# Predicted effects of sequence edits on a minibinder for an SGNH/GDSL hydrolase family protein

## The covered surface

The surface the binder covers is largely greasy, built from helix and strand residues and edged by several arginines. It belongs to an SGNH/GDSL hydrolase family protein from Micrococcales. Every structure and binding effect described here is computed; nothing has been measured, and whether any design really binds is unknown.

Target sequence: STPTHPQLRRESRSPPEVRRARNLVRIAETVGAPRVVLSSIPPLDDAPELATELNSYLEDLAGEQGWEWVDAAAGLRDGERFAPGMASDGVHPTQEGARVIGEAVREAVSG

Starting binder, 64 residues: MSFVPKSSENFLLLQLSFDGLYAYINYKGKVLEIPIKEDDSDYDKAFKKLLERVKKFIKEVKSS

Co-folded model of the target and the binder:
């Protein structure tokens, strides 16, 4: 019933983030839940444009799959980087940053 | 349980990060969290193990 091949998209070599995003689809198919929520990734202070580009790609993926997109990282950002107090190392949210993410996700999934 | 609440709805929350994958599965009130740092030298092998954990979880919840 399902095809054995991945997408017929034109790819000579998938970038790592594209391969990981494709694996998200496989997880969703395996779970079979009626509702799938894809959340934005936090910033990366050393390469903020990469986080922005990946979030744009993930948002498009959610649209293609019929998943909900939640920009849970919106409250962590000042521009494209972490706002003060949201990460101590430019990569991992602090406890407060995690609380902000959790509240955004809770609102989106609990209604 | 720092940022994802329990819910009675069946849903899957997905988040990709630069050092891993996070999946939060709520299914019939049972929860599975997949660790973000599933990152080793053989990514395809690590991903297969992750899928087997997901399959086992869903099978057990459906049969309970």
């Amino acid at each position: 019933s399902t095809p054995t091949h991945p997408q017929l998209r034109r790819e000579s070599r998938s970038p790592p983030e594209v391969r990981r995003a494709r694996n998200l689809v496989r997880i969703a198919e395996t779970v079979g839940a009626p509702r799938v929520v894809l959340s934005s990734i936090p910033p990366l202070d050393d390469a903020p444009e990469l986080a922005t580009e990946l979030n744009s790609y993930l948002e498009d993926l959610a649209g293609e799959q019929g998943w909900e997109w939640v920009d849970a990282a919106a409250g962590l950002r000042d521009g494209e980087r972490f706002a003060p107090g949201m990460a101590s190392d430019g990569v991992h949210p602090t406890q407060e940053g995690a609380r902000v993410i959790g509240e955004a996700v809770r609102e989106a999934v609990s209604g | 349980m720092s940022f994802v609440p329990k819910s009675s709805e069946n849903f899957l929350l997905l988040q990709l990060s630069f050092d891993g994958l996070y999946a939060y599965i709520n299914y019939k009130g049972k929860v599975l969290e997949i660790p973000i740092k599933e990152d080793d030298s053989d990514y395809d092998k690590a991903f297969k193990k992750l899928l087997e954990r997901v399959k086992k979880f869903i099978k057990e919840v459906k049969s309970s």

In the starting model, the binder's first strand runs beside the target strand around Arg35 to Ser39, with backbone hydrogen bonds from Leu12 and Leu14. Its helix lies over the target helix that carries Arg19, Asn23, Ile27 and Val31. Binder Phe18 sits in a pocket lined by target Ile41, Leu44, Leu50, Ala51 and Leu54. Each round below edits the running best, which at first is this starting design.

## Round 1: isoleucine in place of Leu21

Leu21 lies on the binder's second strand and packs against target Leu24 and Ile27. The edit keeps the side chain greasy and the same size, but moves its branch closer to the backbone. Computed binding holds level, and the starting design remains the running best. Ile21 makes only slight contact with target Asn23, Leu24 and Ile27. The similar size and greasiness of the two residues may explain the small effect.

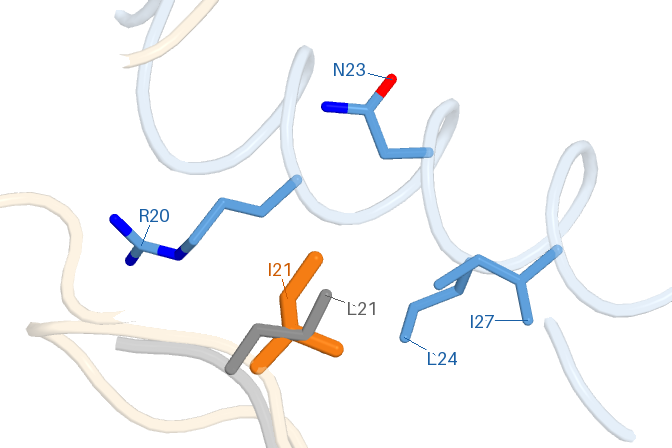
Isoleucine (orange) in place of Leu21 (gray), with target Arg20, Asn23, Leu24 and Ile27 in blue. Each close-up shows one of several predicted models, with close polar atoms joined by dashes; the text counts only contacts that most of the models share.

## Round 2: asparagine in place of Tyr43

Tyr43, on the binder's helix, packs against target Arg19 and hydrogen-bonds to target Asn23. Asparagine is smaller and polar, with no ring. Computed binding goes down, so the edit is dropped. The model does not place the variant reliably, and its new contacts cannot be read. A likely reason is that asparagine cannot supply both the tyrosine's broad packing surface and its hydroxyl.

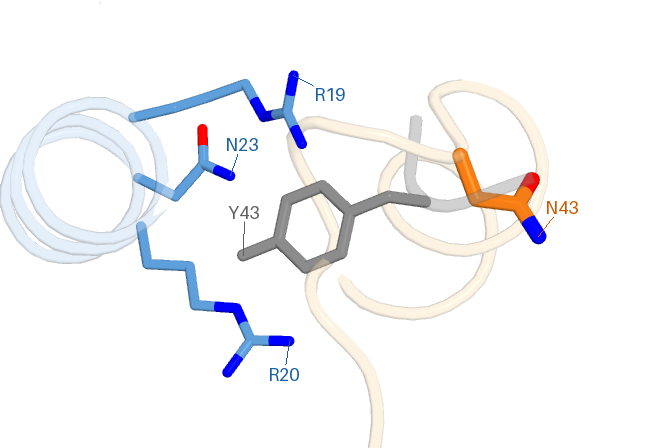
Asparagine in place of Tyr43, laid onto the earlier design's pose, near target Arg19, Arg20 and Asn23.

## Round 3: tryptophan in place of Phe11 and of Ile58

Two edits come together. Phe11, on the first strand, packs against target Arg35 and Val109; Ile58, near the end of the helix, packs against target Val31. Both become the largest natural side chain. With the pair in place, computed binding goes down, and the running best stays unchanged. The predicted pose is too uncertain to show what either tryptophan touches. Extra bulk may be hard to fit at one site or both, but the round cannot say which.

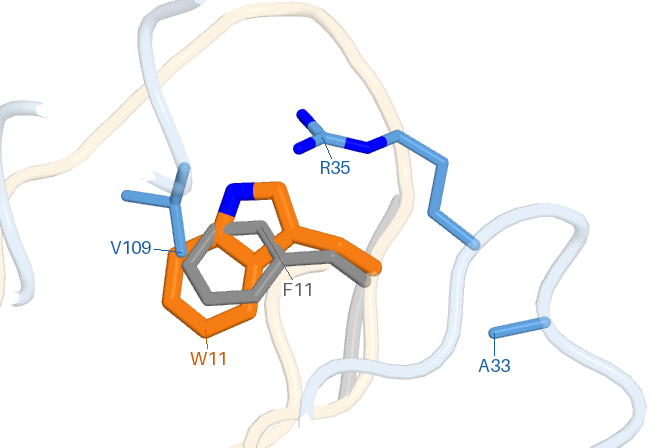
Tryptophan in place of Phe11, with target Ala33, Arg35 and Val109.

## Round 4: proline in place of Tyr27, valine in place of Lys55

Tyr27, on the second strand, only grazes target Val31. Lys55, on the helix, packs against target Thr30. Down goes computed binding, and neither edit is kept. Again the complex is not placed with confidence, so contacts offer no explanation. Proline is generally a poor fit within a strand, which may contribute, but the valine was never tested apart from it.

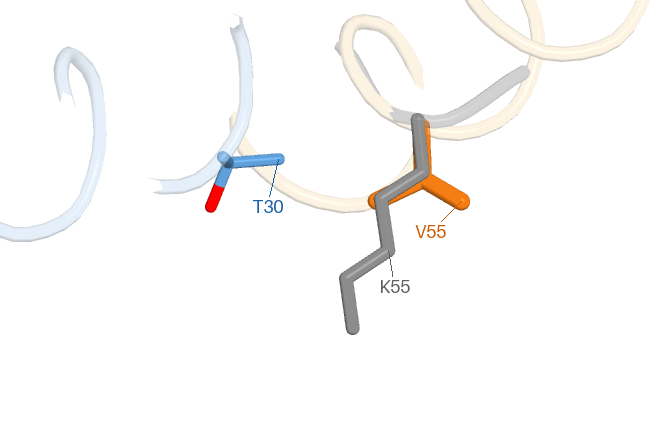
Valine in place of Lys55, with target Thr30.

## Round 5: isoleucine in place of Pro5

Pro5 sits in the loop before the first strand and packs against target Arg106. The edit exchanges a rigid ring for a flexible, branched greasy chain. Computed binding goes up, and the isoleucine is carried forward into a new running best. Ile5 now packs against target Val109, while Leu21 loses its packing on target Leu24. Greasy contact between isoleucine and valine plausibly accounts for the gain.

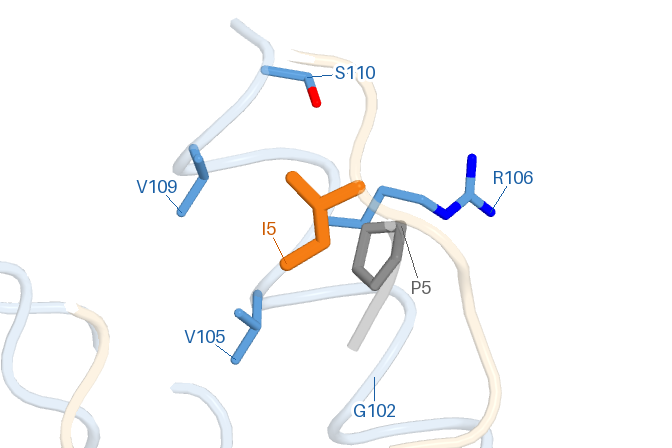
Isoleucine in place of Pro5, with target Gly102, Val105, Arg106, Val109 and Ser110.

## Round 6: methionine in place of Leu16

Leu16, at the far end of the first strand, packs against target Arg20 and Leu58. Methionine is also greasy, but longer and unbranched. Computed binding barely moves, and Leu16 stays. Met16 does reach further, touching target Arg20, Ala21, Leu24, Leu54 and Leu58, as its length would allow. Why these added contacts bring no predicted gain is not clear from the model.

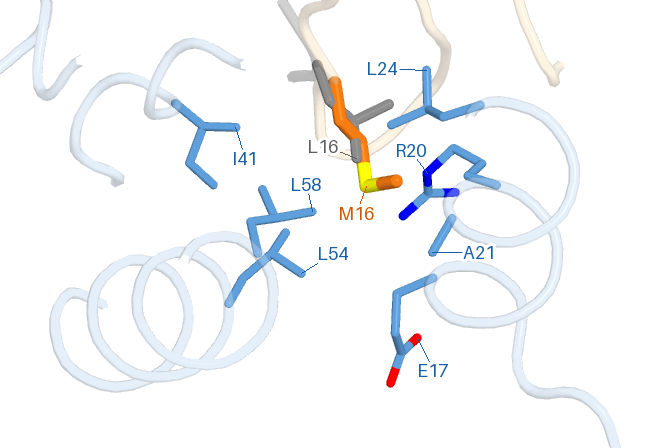
Methionine in place of Leu16, with target residues including Arg20, Ala21, Leu24, Leu54 and Leu58.

## Round 7: tyrosine in place of Leu13, glutamine in place of Lys37

Leu13, in the middle of the first strand, packs against target Val37 and Val105. Lys37, on the third strand, has no steady contact with the target. Together the edits leave computed binding about where it was, and the running best is kept. Tyr13 still packs on Val37 and Val105 and adds packing and a hydrogen bond to target Ser39; Gln37 touches nothing steadily. The new polar contact may simply offset other costs.

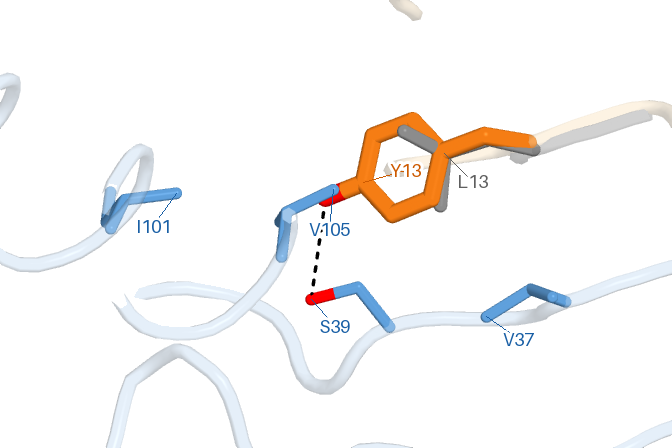
Tyrosine in place of Leu13, with target Val37, Ser39, Ile101 and Val105.

## Round 8: tyrosine in place of Phe3 and of Phe18

Each edit adds a hydroxyl to an aromatic ring. Phe3, in the leading loop, packs against target Gly102. Phe18 fills the pocket of Ile41, Leu44, Leu50, Ala51 and Leu54, and its backbone hydrogen-bonds to target Arg20. The pair yields no real change in computed binding and is not adopted. Tyr3 adds packing on target Val105. Tyr18 keeps the backbone bond and gains a side-chain hydrogen bond to the backbone of Ala51, but packs only on Ile41 and Leu44. At this position, polar gain and greasy loss may cancel.

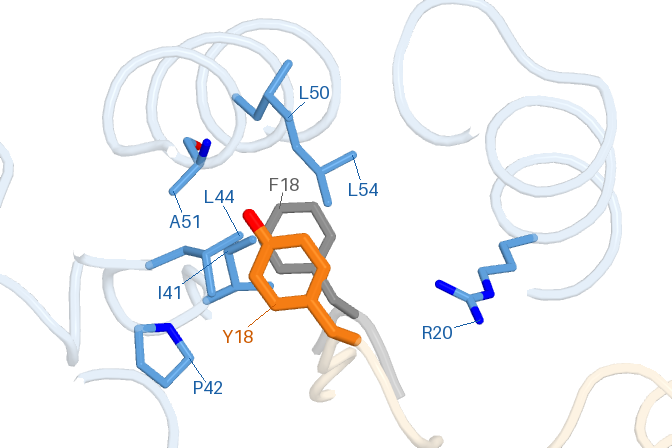
Tyrosine in place of Phe18, with target residues including Arg20, Ile41, Leu44, Leu50, Ala51 and Leu54.

## Round 9: glutamate in place of Asp19

Asp19, in the loop between the first two strands, hydrogen-bonds to target His92. Glutamate carries the same negative charge on a longer chain. Computed binding stays flat, and Asp19 remains. Glu19 keeps the hydrogen bond and also packs against His92. Retaining both charge and bond fits the lack of change.

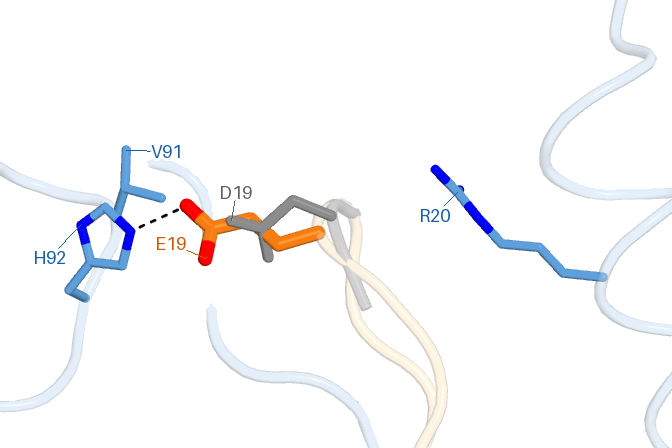
Glutamate in place of Asp19, with target Arg20, Val91 and His92.

## Round 10: isoleucine in place of Lys55, valine in place of Ile58

Both positions lie on the helix: Lys55 packs against target Thr30 and Ile58 against target Val31. One edit removes a charge, while the other trims a greasy side chain. Computed binding goes down sharply, and both are discarded. Yet Ile55 still packs on Thr30 and Val58 on Val31, so the contacts do not explain the large drop, nor do they separate the two edits.

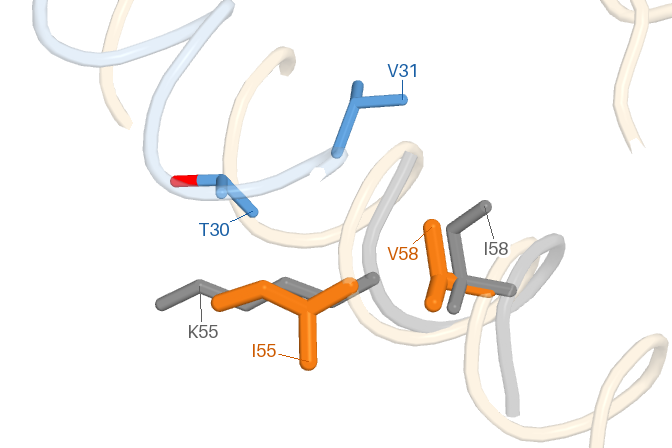
Isoleucine in place of Lys55 and valine in place of Ile58, with target Thr30 and Val31.

## Round 11: glutamate in place of Lys48, isoleucine in place of Val54

Lys48, on the helix, makes no steady contact with the target. Val54, further along, packs against target Thr30 and Val31. The first edit reverses a charge; the second adds one carbon. Computed binding goes up, and both edits join the running best. Glu48 forms a salt bridge with target Arg26, while Ile54 keeps the valine's contacts. Opposite charges meeting at Arg26 are a likely source of the gain, though the edits were not tested singly.

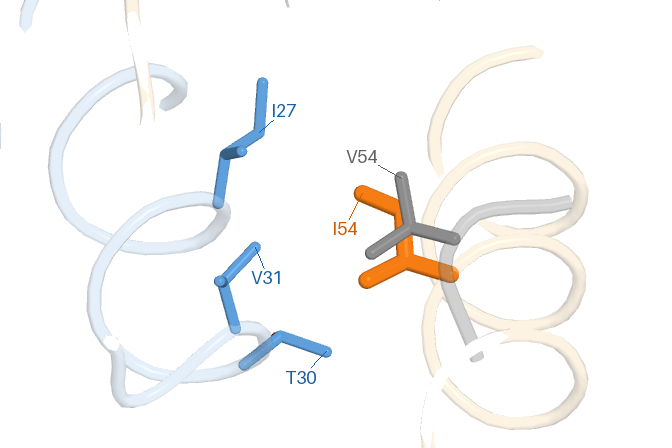
Isoleucine in place of Val54, with target Ile27, Thr30 and Val31.

## Round 12: proline in place of Leu13, tryptophan in place of Tyr43

Leu13 packs against target Val37 and Val105 from the first strand. Tyr43 packs against target Arg19 and hydrogen-bonds to target Asn23. The combination sends computed binding down by a large margin, and the running best stands. No trustworthy pose emerges. Proline may disturb the strand, and tryptophan lacks tyrosine's hydroxyl; either or both could matter.

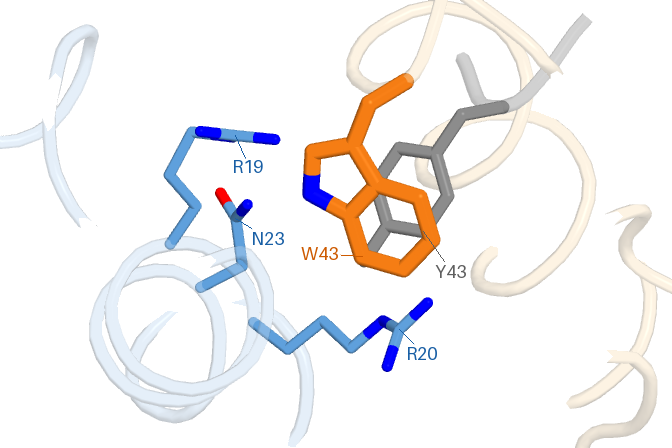
Tryptophan in place of Tyr43, with target Arg19, Arg20 and Asn23.

## Round 13: methionine in place of Leu16, leucine in place of Tyr27

The methionine edit returns, now on a changed background and with a partner. Leu16 packs against target Arg20 and Leu58; Tyr27 has no steady target contact. Computed binding goes up, and both edits are carried forward. Met16 again spreads over target Arg20, Ala21, Leu24, Leu54 and Leu58, while Leu27 lightly touches Val31 and Ala33. Greasy contact may help, but the gain belongs to the pair: methionine alone made little difference earlier, on a different background.

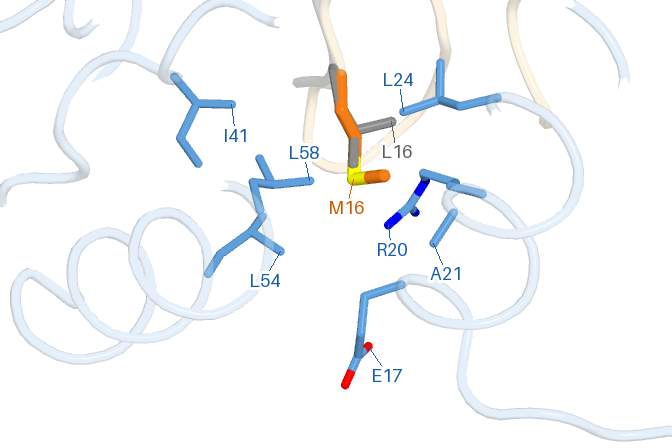
Methionine in place of Leu16, with target residues including Arg20, Ala21, Leu24, Leu54 and Leu58.

## Round 14: valine in place of Leu13, tyrosine in place of Leu51

Leu13 packs against target Val37 and Val105, and Leu51, on the helix, against target Arg26 and Ile27. Valine is shorter than leucine; tyrosine is larger and more polar. Computed binding goes down, and both leucines stay. Val13 keeps Val105 but loses Val37, perhaps because it is shorter. Tyr51 keeps its old contacts and adds packing and a hydrogen bond to target Thr30. The lost packing may contribute, but the edits' effects cannot be separated.

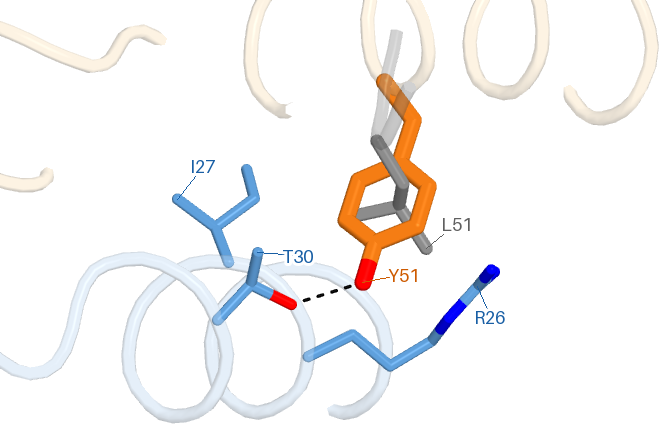
Tyrosine in place of Leu51, with target Arg26, Ile27 and Thr30.

## Round 15: tyrosine in place of Phe3

This edit appeared before alongside one at Phe18; here it stands alone. In the current running best, Phe3 has no steady target contact. Computed binding goes up, and Tyr3 is carried forward. It packs against target Ala98 and Ile101, and Ile5 regains packing on target Arg106. The recovered contact in the leading loop is a plausible reason.

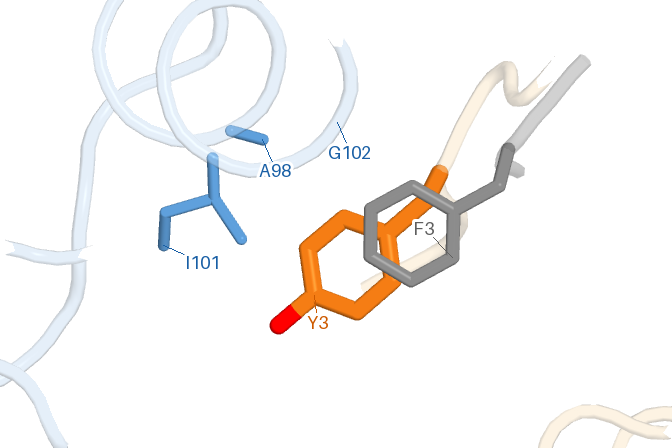
Tyrosine in place of Phe3, with target Ala98, Ile101 and Gly102.

## Round 16: isoleucine in place of Leu21, arginine in place of Lys55

Leu21 now packs against target Arg20, Asn23 and Leu24, and Lys55 against target Thr30. Both edits are conservative, one in greasiness and one in charge. Computed binding is essentially unchanged, and the running best is retained. Ile21 keeps Arg20 and Leu24 but loses Asn23; Arg55 only brushes Thr30. Preserved side-chain character may explain the tolerance.

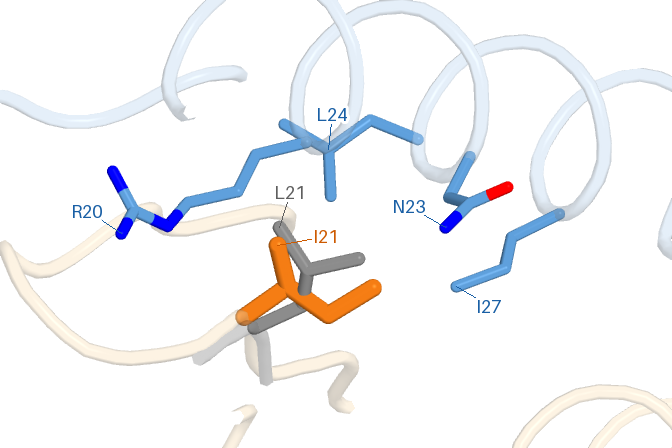
Isoleucine in place of Leu21, with target Arg20, Asn23, Leu24 and Ile27.

## The final design

The overall best is the design from Round 15, carrying Tyr3, Ile5, Met16, Leu27, Glu48 and Ile54. Its computed binding is far above that of the starting design, and its interface is confidently predicted.

Final binder sequence: MSYVIKSSENFLLLQMSFDGLYAYINLKGKVLEIPIKEDDSDYDKAFEKLLERIKKFIKEVKSS

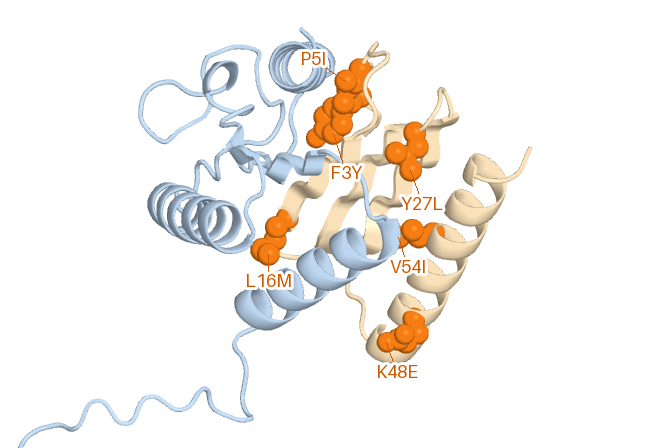
The whole final complex, with the target pale blue, the binder pale orange and the side chains that differ from the start shown as orange spheres.

## What this target wants from a binder

The predictions favor a greasy first strand beside target Arg35 to Ser39. Position 13 accepts leucine or, paired with a neutral-looking change, tyrosine; the pairs containing valine or proline there do worse. Position 16 suits leucine or methionine. In the leading loop, isoleucine at 5 is favored over proline, and tyrosine at 3 helps in the later background.

On the helix, Tyr43 looks important for target Arg19 and Asn23: asparagine alone weakens predicted binding, and a pair including tryptophan does so severely. Glutamate at 48 suits target Arg26, though its gain is shared with Ile54. Isoleucine at 58 is the safer choice, since pairs with tryptophan or valine there both fall. Position 55 appears to favor a positive charge, as arginine is tolerated while valine and isoleucine appear only in losing pairs.

Position 21 takes leucine or isoleucine equally well. Above all, the predictions advise against proline in the strands and against losing Tyr43, and they show that extra contacts alone do not guarantee stronger predicted binding.